# Mutating a minibinder against a putative pre-16S rRNA nuclease

The target was a putative pre-16S rRNA nuclease from Actinomycetota.

Target sequence: MDAQERSERPDPATDPGRGRRLGIDVGSVRIGVASSDPDGILATPVETVPRAKKVPRGTVSPDIARIAEIVREYEAVEVIVGLPRTLRGEKGSAATAAIAFAERLRREIPDVAIRLSDERLTTVSAARALRDSGVRARGQRQVIDQAAAVSILQGWLDERSAVMRSVGEAESATSSGDDA

Starting binder sequence: SEEIVRKKIDYIIEVARERIRKIEEPGEVVPLIAIVRLRTPPERFEEEGRRFVRRLKRRLRELQREFPDFEIELLPIFEPEVVVIIIVTRRRR

This is the structural model for those sequences.
């Protein structure tokens, strides 16, 4: 219940408007990063960032610092952090780590909306296809890690598109606007 | 819609071209993944997904001709959305 209460969905009232989004899959060892086009249509991979180990108190950990740098580089208007669940929908240690990471990121980049989004898509088929393609093991790891971030972000973008289209249709019906 | 599909394809090609320009080592492989959810009735999903893949293939062949030192392979997956994996490899010679 707590993890589900922490999850968010696209909301017209808080949407930051047009611009690129980042998607982030927080793993125990590595963080997958994806980005979108400015119209919010398609997510593609960006990079894999190593998770920082223990850092001195009062310093910004290298993983947070790198994510903040990517946010600036892409001029991202929103960052979507995946909220993983077990196959039974239970909150686990991975979900706790994602929430903690999002909170640390919010402190570092307070001007950019940070969202927690339920992770519901499978990347198993992508991993199998990559293995069958003959891609070298090192390259496969990076793309597999980034595929989860792409899935998280794409799910958000798709839902956002549906929500924003629904709002547009309702406004058109009440205003008699008919310009497509 | 056709406009959104066209924009998705255009963006995939743009990202692929960008990645090709950054590859410097012979034999270097850069996979690219995108998840494409088509807004069609479920009964038309497979047909529309195959149409999307055919259009993307055509554009990737054009990209391949632009960069003959590279090999571009498309690996489509239909489960339950269209997932495309694009493998870009700089040829060893």
């Amino acid at each position: 219940m707590d993890a589900q209460e922490r999850s968010e969905r696209p909301d017209p009232a808080t949407d930051p408007g047009r611009g690129r989004r980042l998607g982030i899959d927080v793993g125990s060892v590595r963080i997958g990063v994806a980005s979108s086009d400015p119209d919010g249509i398609l997510a593609t991979p960006v990079e894999t960032v190593p998770r920082a180990k223990k850092v001195p108190r009062g310093t910004v950990s290298p993983d947070i610092a790198r994510i903040a740098e990517i946010v600036r580089e892409y001029e991202a208007v929103e960052v979507i952090v995946g909220l993983p669940r077990t196959l039974r929908g239970e909150k686990g240690s991975a979900a706790t780590a994602a929430i903690a990471f999002a909170e640390r990121l919010r402190r570092e980049i307070p001007d950019v909306a940070i969202r927690l989004s339920d992770e519901r898509l499978t990347t198993v088929s992508a991993a199998r296809a990559l293995r069958d393609s003959g891609v070298r093991a090192r390259g496969q790891r990076q793309v597999i890690d980034q595929a989860a971030a792409v899935s998280i972000l794409q799910g958000w973008l798709d839902e956002r598109s549906a929500v924003m289209r629904s709002v547009g249709e309702a406004e058109s019906a009440t205003s008699s606007g008919d310009d497509a | 819609s056709e406009e959104i599909v066209r924009k998705k394809i255009d963006y995939i090609i743009e990202v692929a071209r960008e990645r090709i320009r950054k590859i410097e080592e012979p034999g270097e492989v850069v996979p690219l993944i995108a998840i494409v959810r088509l807004r069609t009735p479920p009964e038309r999903f497979e047909e529309e997904g195959r149409r999307f893949v055919r259009r993307l293939k055509r554009r990737l062949r054009e990209l391949q001709r632009e960069f003959p030192d590279f090999e571009i392979e498309l690996l489509p997956i239909f489960e339950p959305e269209v997932v495309v994996i694009i493998i870009v490899t700089r040829r060893r010679r």

All structures and binding outcomes here were predicted by computation, not measured in an assay.

## Round 1: P31S and I77L

Predicted binding improved after P31S and I77L. In the binder's first strand, Pro31 had rested against target Val143, whereas Ser31 made a backbone hydrogen bond to target Gln142. Removing proline frees a backbone amide, which may have helped. In the second strand, Leu77 kept isoleucine's contact with target Ala129. Binder Tyr11 also gained a hydrogen bond to the backbone of target Ser36. Both mutations entered the parent sequence, the best design so far.

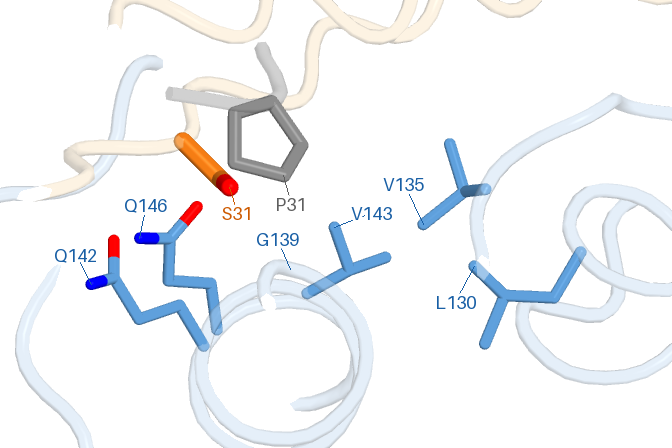
P31S near target Gln142 and Val143, with the old side chain gray, the new one orange and target residues blue. Throughout, dashed lines are the polar contacts of just the one model drawn; some don't hold up in repeat predictions, and the text doesn't count them.

## Round 2: V15S, L32Q, I33M and R39D

Taken together, V15S, L32Q, I33M and R39D appeared binding-neutral in the prediction. Met33 extended the first strand's contact from target Val143 to Pro45, Ala147 and Val150, while position 32 shifted from target Pro45 to Thr44. Loop residue Asp39 removed a like charge near target Arg165. However, binder Ser15 only grazed target Thr44, and binder Tyr11 lost its hydrogen bonds. Gains and losses may have cancelled, and the parent sequence stayed.

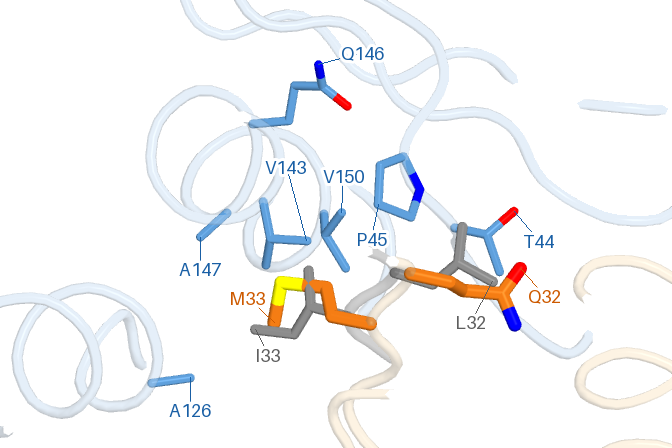
I33M and L32Q beside target Thr44, Pro45, Val143, Ala147 and Val150.

## Round 3: V30S, I33L and V82N

For V30S, I33L and V82N, computed binding was steady. Binder Leu33 kept target Val143 and added Val150, but binder Arg37 stopped packing against target Asp158. Ser30 gave up a marginal contact with target Gln142, and loop position 82 had no lasting contact either way. None was kept.

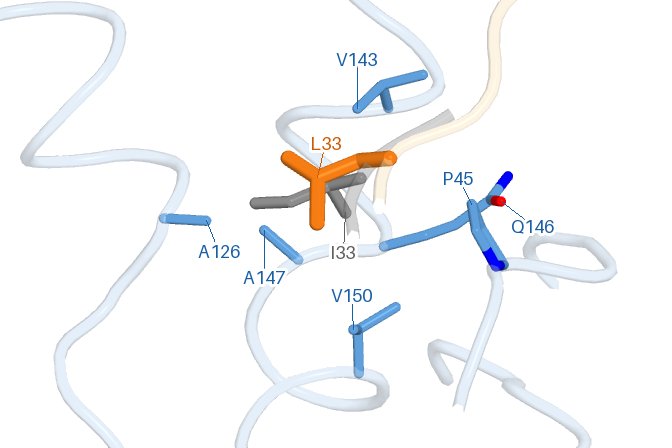
I33L among target Pro45, Val143, Ala147 and Val150.

## Round 4: K8I, R21E and I33L

The predicted verdict on K8I, R21E and I33L was improved binding. In the binder's first helix, Lys8 had touched target Ile41, and Ile8 covered Leu42 as well, a natural match for this hydrophobic patch. Leu33 traded target Val143 for Ala147 and Val150, while position 21 stayed off the interface. Since I33L had brought no gain in round 3, K8I was a plausible contributor, though never isolated. All three were carried forward.

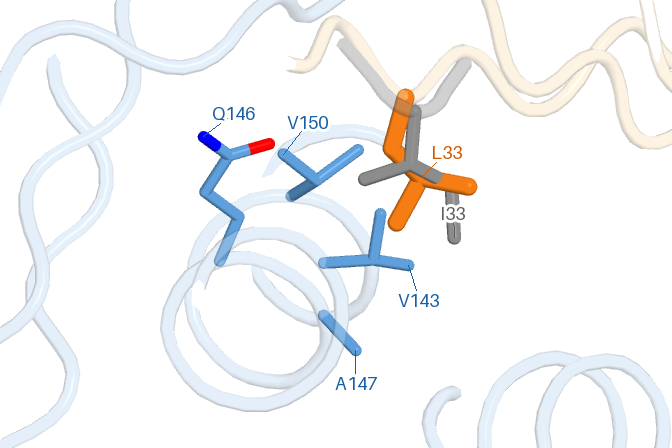
I33L with target Val143, Gln146, Ala147 and Val150.

## Round 5: Y11L, S31Q and P80Y

The binder bearing Y11L, S31Q and P80Y was predicted to engage the target less tightly than the parent sequence. In the first helix, Tyr11 had combined broad packing with hydrogen bonds to target Arg20 and Ser36. Leu11 touched target Asp37, Ile41 and Leu42 but had no hydroxyl to offer, and binder Ile8 and Ile12 lost their packing. Gln31 leaned on target Val143 without serine's hydrogen bonds, and position 80 remained out of contact. Either Y11L or S31Q could have been responsible, and the set was dropped.

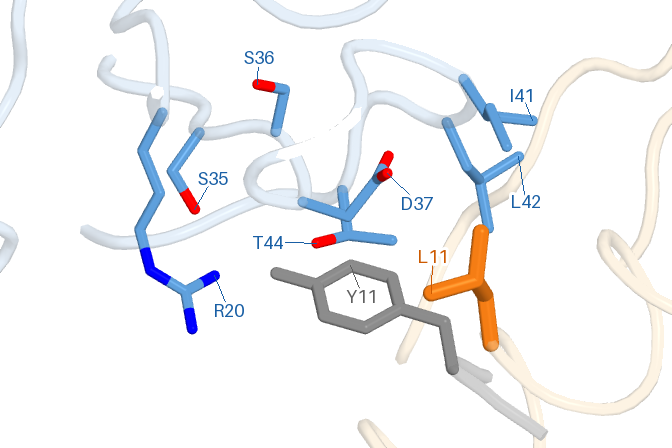
Y11L near target Arg20, Ser36, Asp37, Ile41 and Leu42.

## Round 6: E18R, R50K, E79M and R90I

Swapping in E18R, R50K, E79M and R90I gave a stronger predicted binder. In the second strand, Glu79 had only brushed target Ser125. Met79 settled against target Ala129, which binder Leu77 released, and a nonpolar chain may have suited that surface better. Binder Val29 and Ser31 gained contacts with target Arg138, and binder Leu33 with target Val143. Positions 50 and 90 made no stable contact, and Arg18 placed a potentially repulsive charge near target Arg20. All four joined the parent sequence, although not all need have helped.

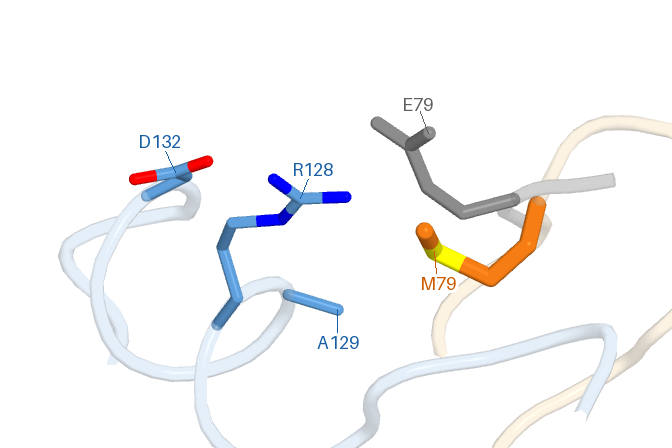
E79M beside target Arg128, Ala129 and Asp132.

## Round 7: I12L and R91Y

Modelled binding remained comparable after I12L and R91Y. In the first helix, Leu12 met target Leu42 just as isoleucine had. In the third strand, Tyr91 preserved packing against target Arg138 while removing a like charge, but the pair brought no net benefit and was not retained.

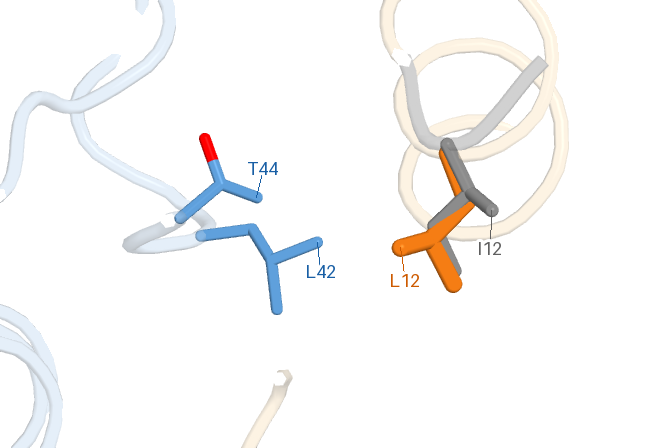
I12L next to target Leu42 and Thr44.

## Round 8: V29Y, A34H and R37Y

As a set, V29Y, A34H and R37Y appeared to disfavor predicted binding strongly. All lay in the binder's first strand. Ala34 had sat against target Leu42, and the larger His34 also reached Thr44 and hydrogen-bonded to the Ala43 backbone there. Binder Tyr11, which shared that surface, lost its hydrogen bonds, suggesting crowding. Tyr37 forfeited arginine's salt bridge to target Asp158 and hydrogen bond to Thr123, while Tyr29 added target Gly139 to its Arg138 contact. Despite its new contacts, the variant was discarded.

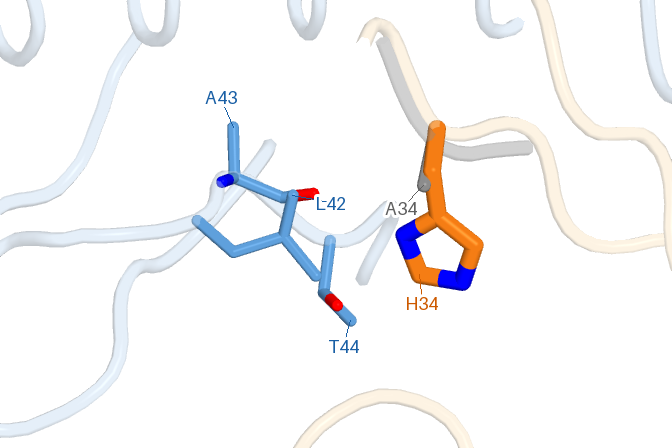
A34H against target Leu42, Ala43 and Thr44.

## Round 9: K7Q, I8L, L33Y and R91K

For K7Q, I8L, L33Y and R91K, expected binding was far lower. The variant could not be placed reliably on the target, so its contacts were unknown. In the parent sequence, Leu33 had nestled among target Pro45, Val143, Ala147 and Val150, where tyrosine may have been too large. Gln7 also lacked the charge for lysine's salt bridge to target Asp39. The other two mutations were chemically conservative, and none of the four was kept.

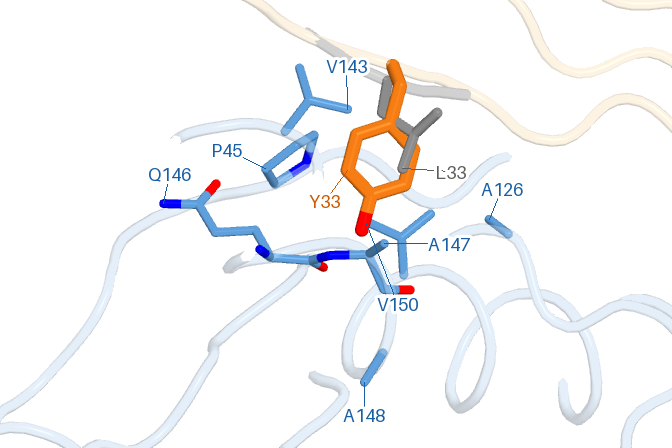
L33Y laid onto the parent sequence's pose, near target Pro45, Val143, Ala147 and Val150.

## Round 10: K7R, I35R and R39H

The computed verdict on K7R, I35R and R39H was worsened binding. In the first strand, Ile35 had packed against target Val124, Ala126, Val150, Ser151 and Gln154. Arg35 made only glancing contacts, plausibly because a long, charged chain fitted this partly hydrophobic site poorly. Binder Arg7 preserved the salt bridge to target Asp39, and His39 removed the like charge near target Arg165. That left I35R as the main suspect, and the parent sequence stood.

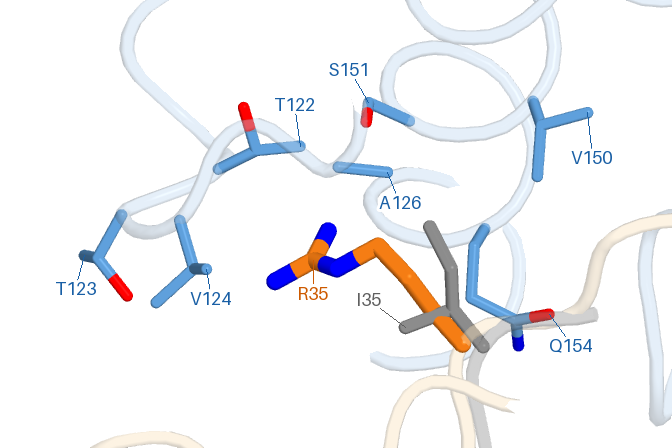
I35R among target Val124, Ala126, Val150, Ser151 and Gln154.

## Round 11: V5I, V30S, R37P and T40V

The binder bearing V5I, V30S, R37P and T40V was predicted to engage the target about as tightly as the parent sequence. Positions 5, 30 and 40 had little or no contact before or after. Pro37 lost arginine's bonds to target Thr123 and Asp158, while binder Ser31 gained a backbone hydrogen bond to target Gln146 and binder Ile87 reached target Val143. The salt bridge therefore seemed dispensable, or at least replaceable. Nothing was carried forward.

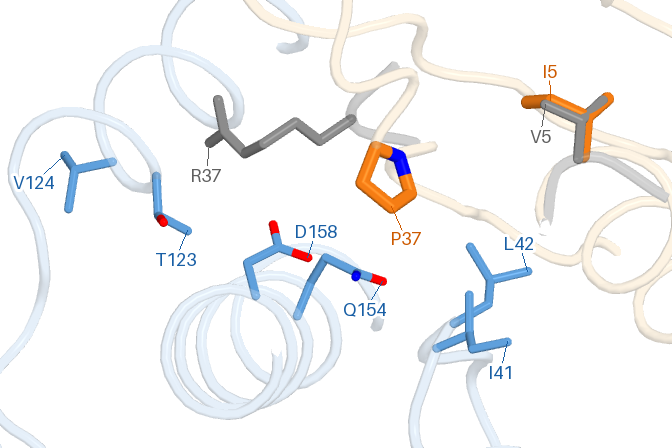
R37P and V5I, with target Ile41, Leu42, Thr123, Gln154 and Asp158.

## Round 12: I8N, L33Y and I35A

With I8N, L33Y and I35A swapped in, the design ended up a far weaker predicted binder. Polar Asn8 scarcely reached target Ile41 and Leu42, and small Ala35 surrendered isoleucine's broad packing. Tyr33 lost target Pro45, though it gained Ala126 and a backbone hydrogen bond to Gln146. Disturbing several hydrophobic anchors at once probably explained the decline, and the set was rejected.

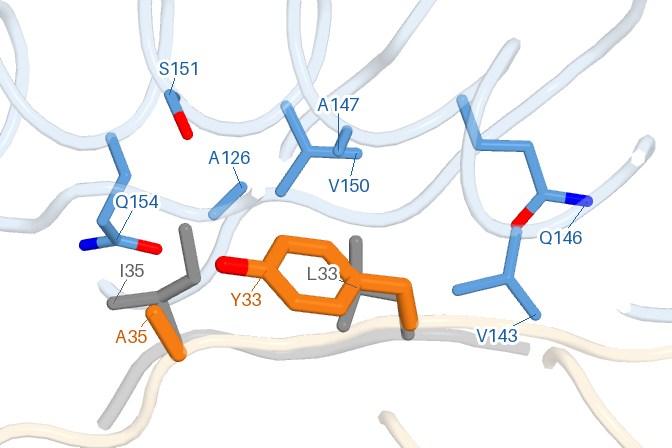
L33Y and I35A near target Ala126, Val143, Gln146, Val150 and Gln154.

## Round 13: R6E and V15E

Predicted binding remained comparable after R6E and V15E, both in the first helix. Position 6 stayed clear of the target, and Glu15 packed against target Thr44, which valine had only skimmed. Binder Tyr11 exchanged its hydrogen bond to target Arg20 for one to Asp39, while binder Lys7 lost its salt bridge. These polar contacts seemed adaptable, and the parent sequence was unchanged.

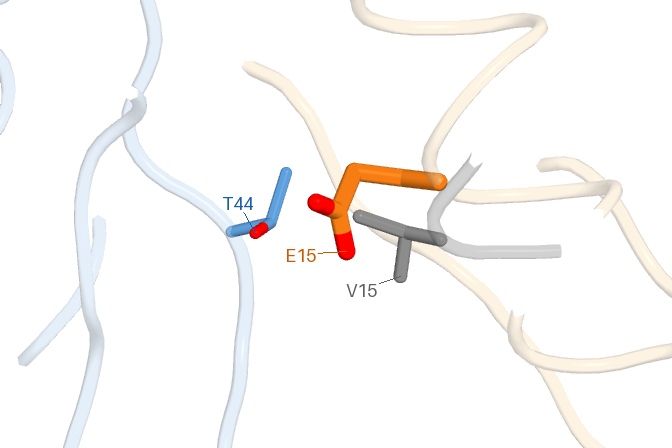
V15E beside target Thr44.

## Round 14: I12L, L33W, R37F and L77M

In combination, I12L, L33W, R37F and L77M appeared to disfavor modelled binding heavily. Trp33 kept leucine's partners and added target Leu130, Met77 reached target Ser133, and Leu12 stayed on target Leu42. Phe37 lost arginine's contacts, and binder Ile8, Tyr11 and Val29 lost interactions too, although Tyr11 found new hydrogen bonds. Because I12L and removal of Arg37 had been tolerated earlier, tryptophan's bulk may have shifted the binder, though an aromatic at 37 could also have hurt. None was kept.

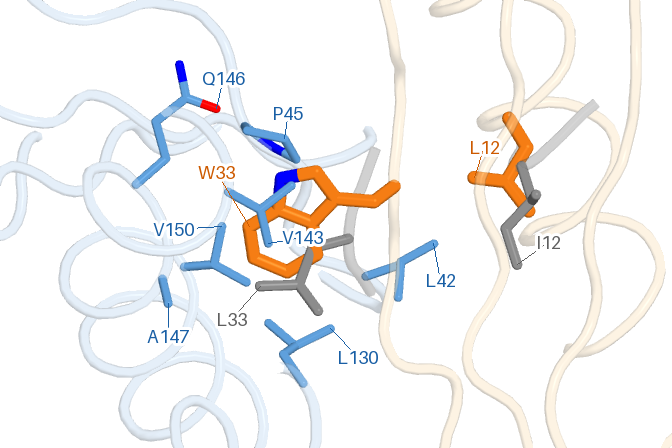
L33W and I12L with target Leu42, Pro45, Leu130, Val143 and Val150.

## Round 15: I8V, V29W and L77V

For I8V, V29W and L77V, computed binding held steady. The shorter Val8 kept target Leu42 but lost Ile41. Trp29 spread from target Arg138 onto Gly139, suggesting room for bulk beside this loop, and binder position 77 remained marginal. These mutations were not adopted.

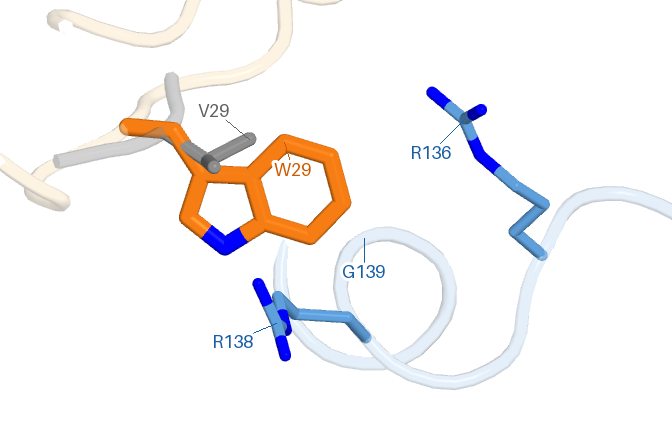
V29W near target Arg136, Arg138 and Gly139.

## The final design

The best design came from round 6 and carried K8I, E18R, R21E, P31S, I33L, R50K, I77L, E79M and R90I. It was predicted to bind far better than the start, with a confidently modelled interface.

Final sequence: SEEIVRKIIDYIIEVARRRIEKIEEPGEVVSLLAIVRLRTPPERFEEEGKRFVRRLKRRLRELQREFPDFEIELLPLFMPEVVVIIIVTIRRR

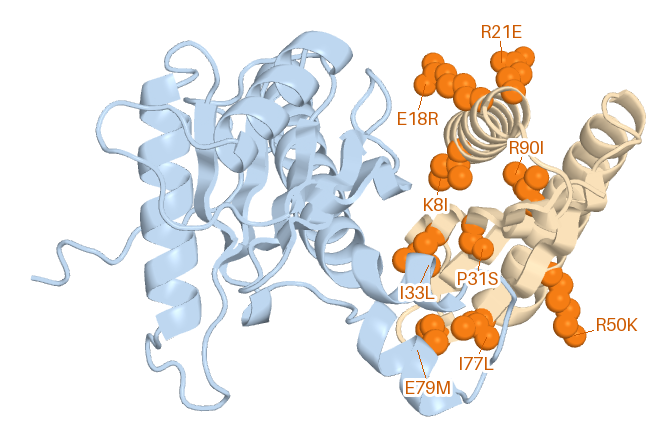
The final complex, with the target pale blue, the binder pale orange and side chains that differ from the start as orange spheres.

## What this target wants from a binder

The predictions favored medium-sized aliphatic side chains on the binder's first strand: Leu33 against target Pro45, Val143, Ala147 and Val150, and Ile35 against target Val124, Ala126 and Val150. On the first helix, they favored isoleucine or valine at 8 and isoleucine or leucine at 12 over target Leu42, with Tyr11 supplying both packing and hydrogen bonds. A small Ala34, a hydrogen-bonding Ser31 and a nonpolar Met79 completed the preferred binder surface. Positions 15, 29, 39 and 91 tolerated substitution, and easing like-charge contacts brought no evident gain.

The predictions argued against aromatics at binder positions 33 or 37, histidine at 34, arginine or alanine at 35, asparagine at 8, and Y11L paired with S31Q. Each came with other mutations, so these warnings remained inferences. The most consistent concerned position 33, where every variant with an aromatic ring was predicted to bind far worse.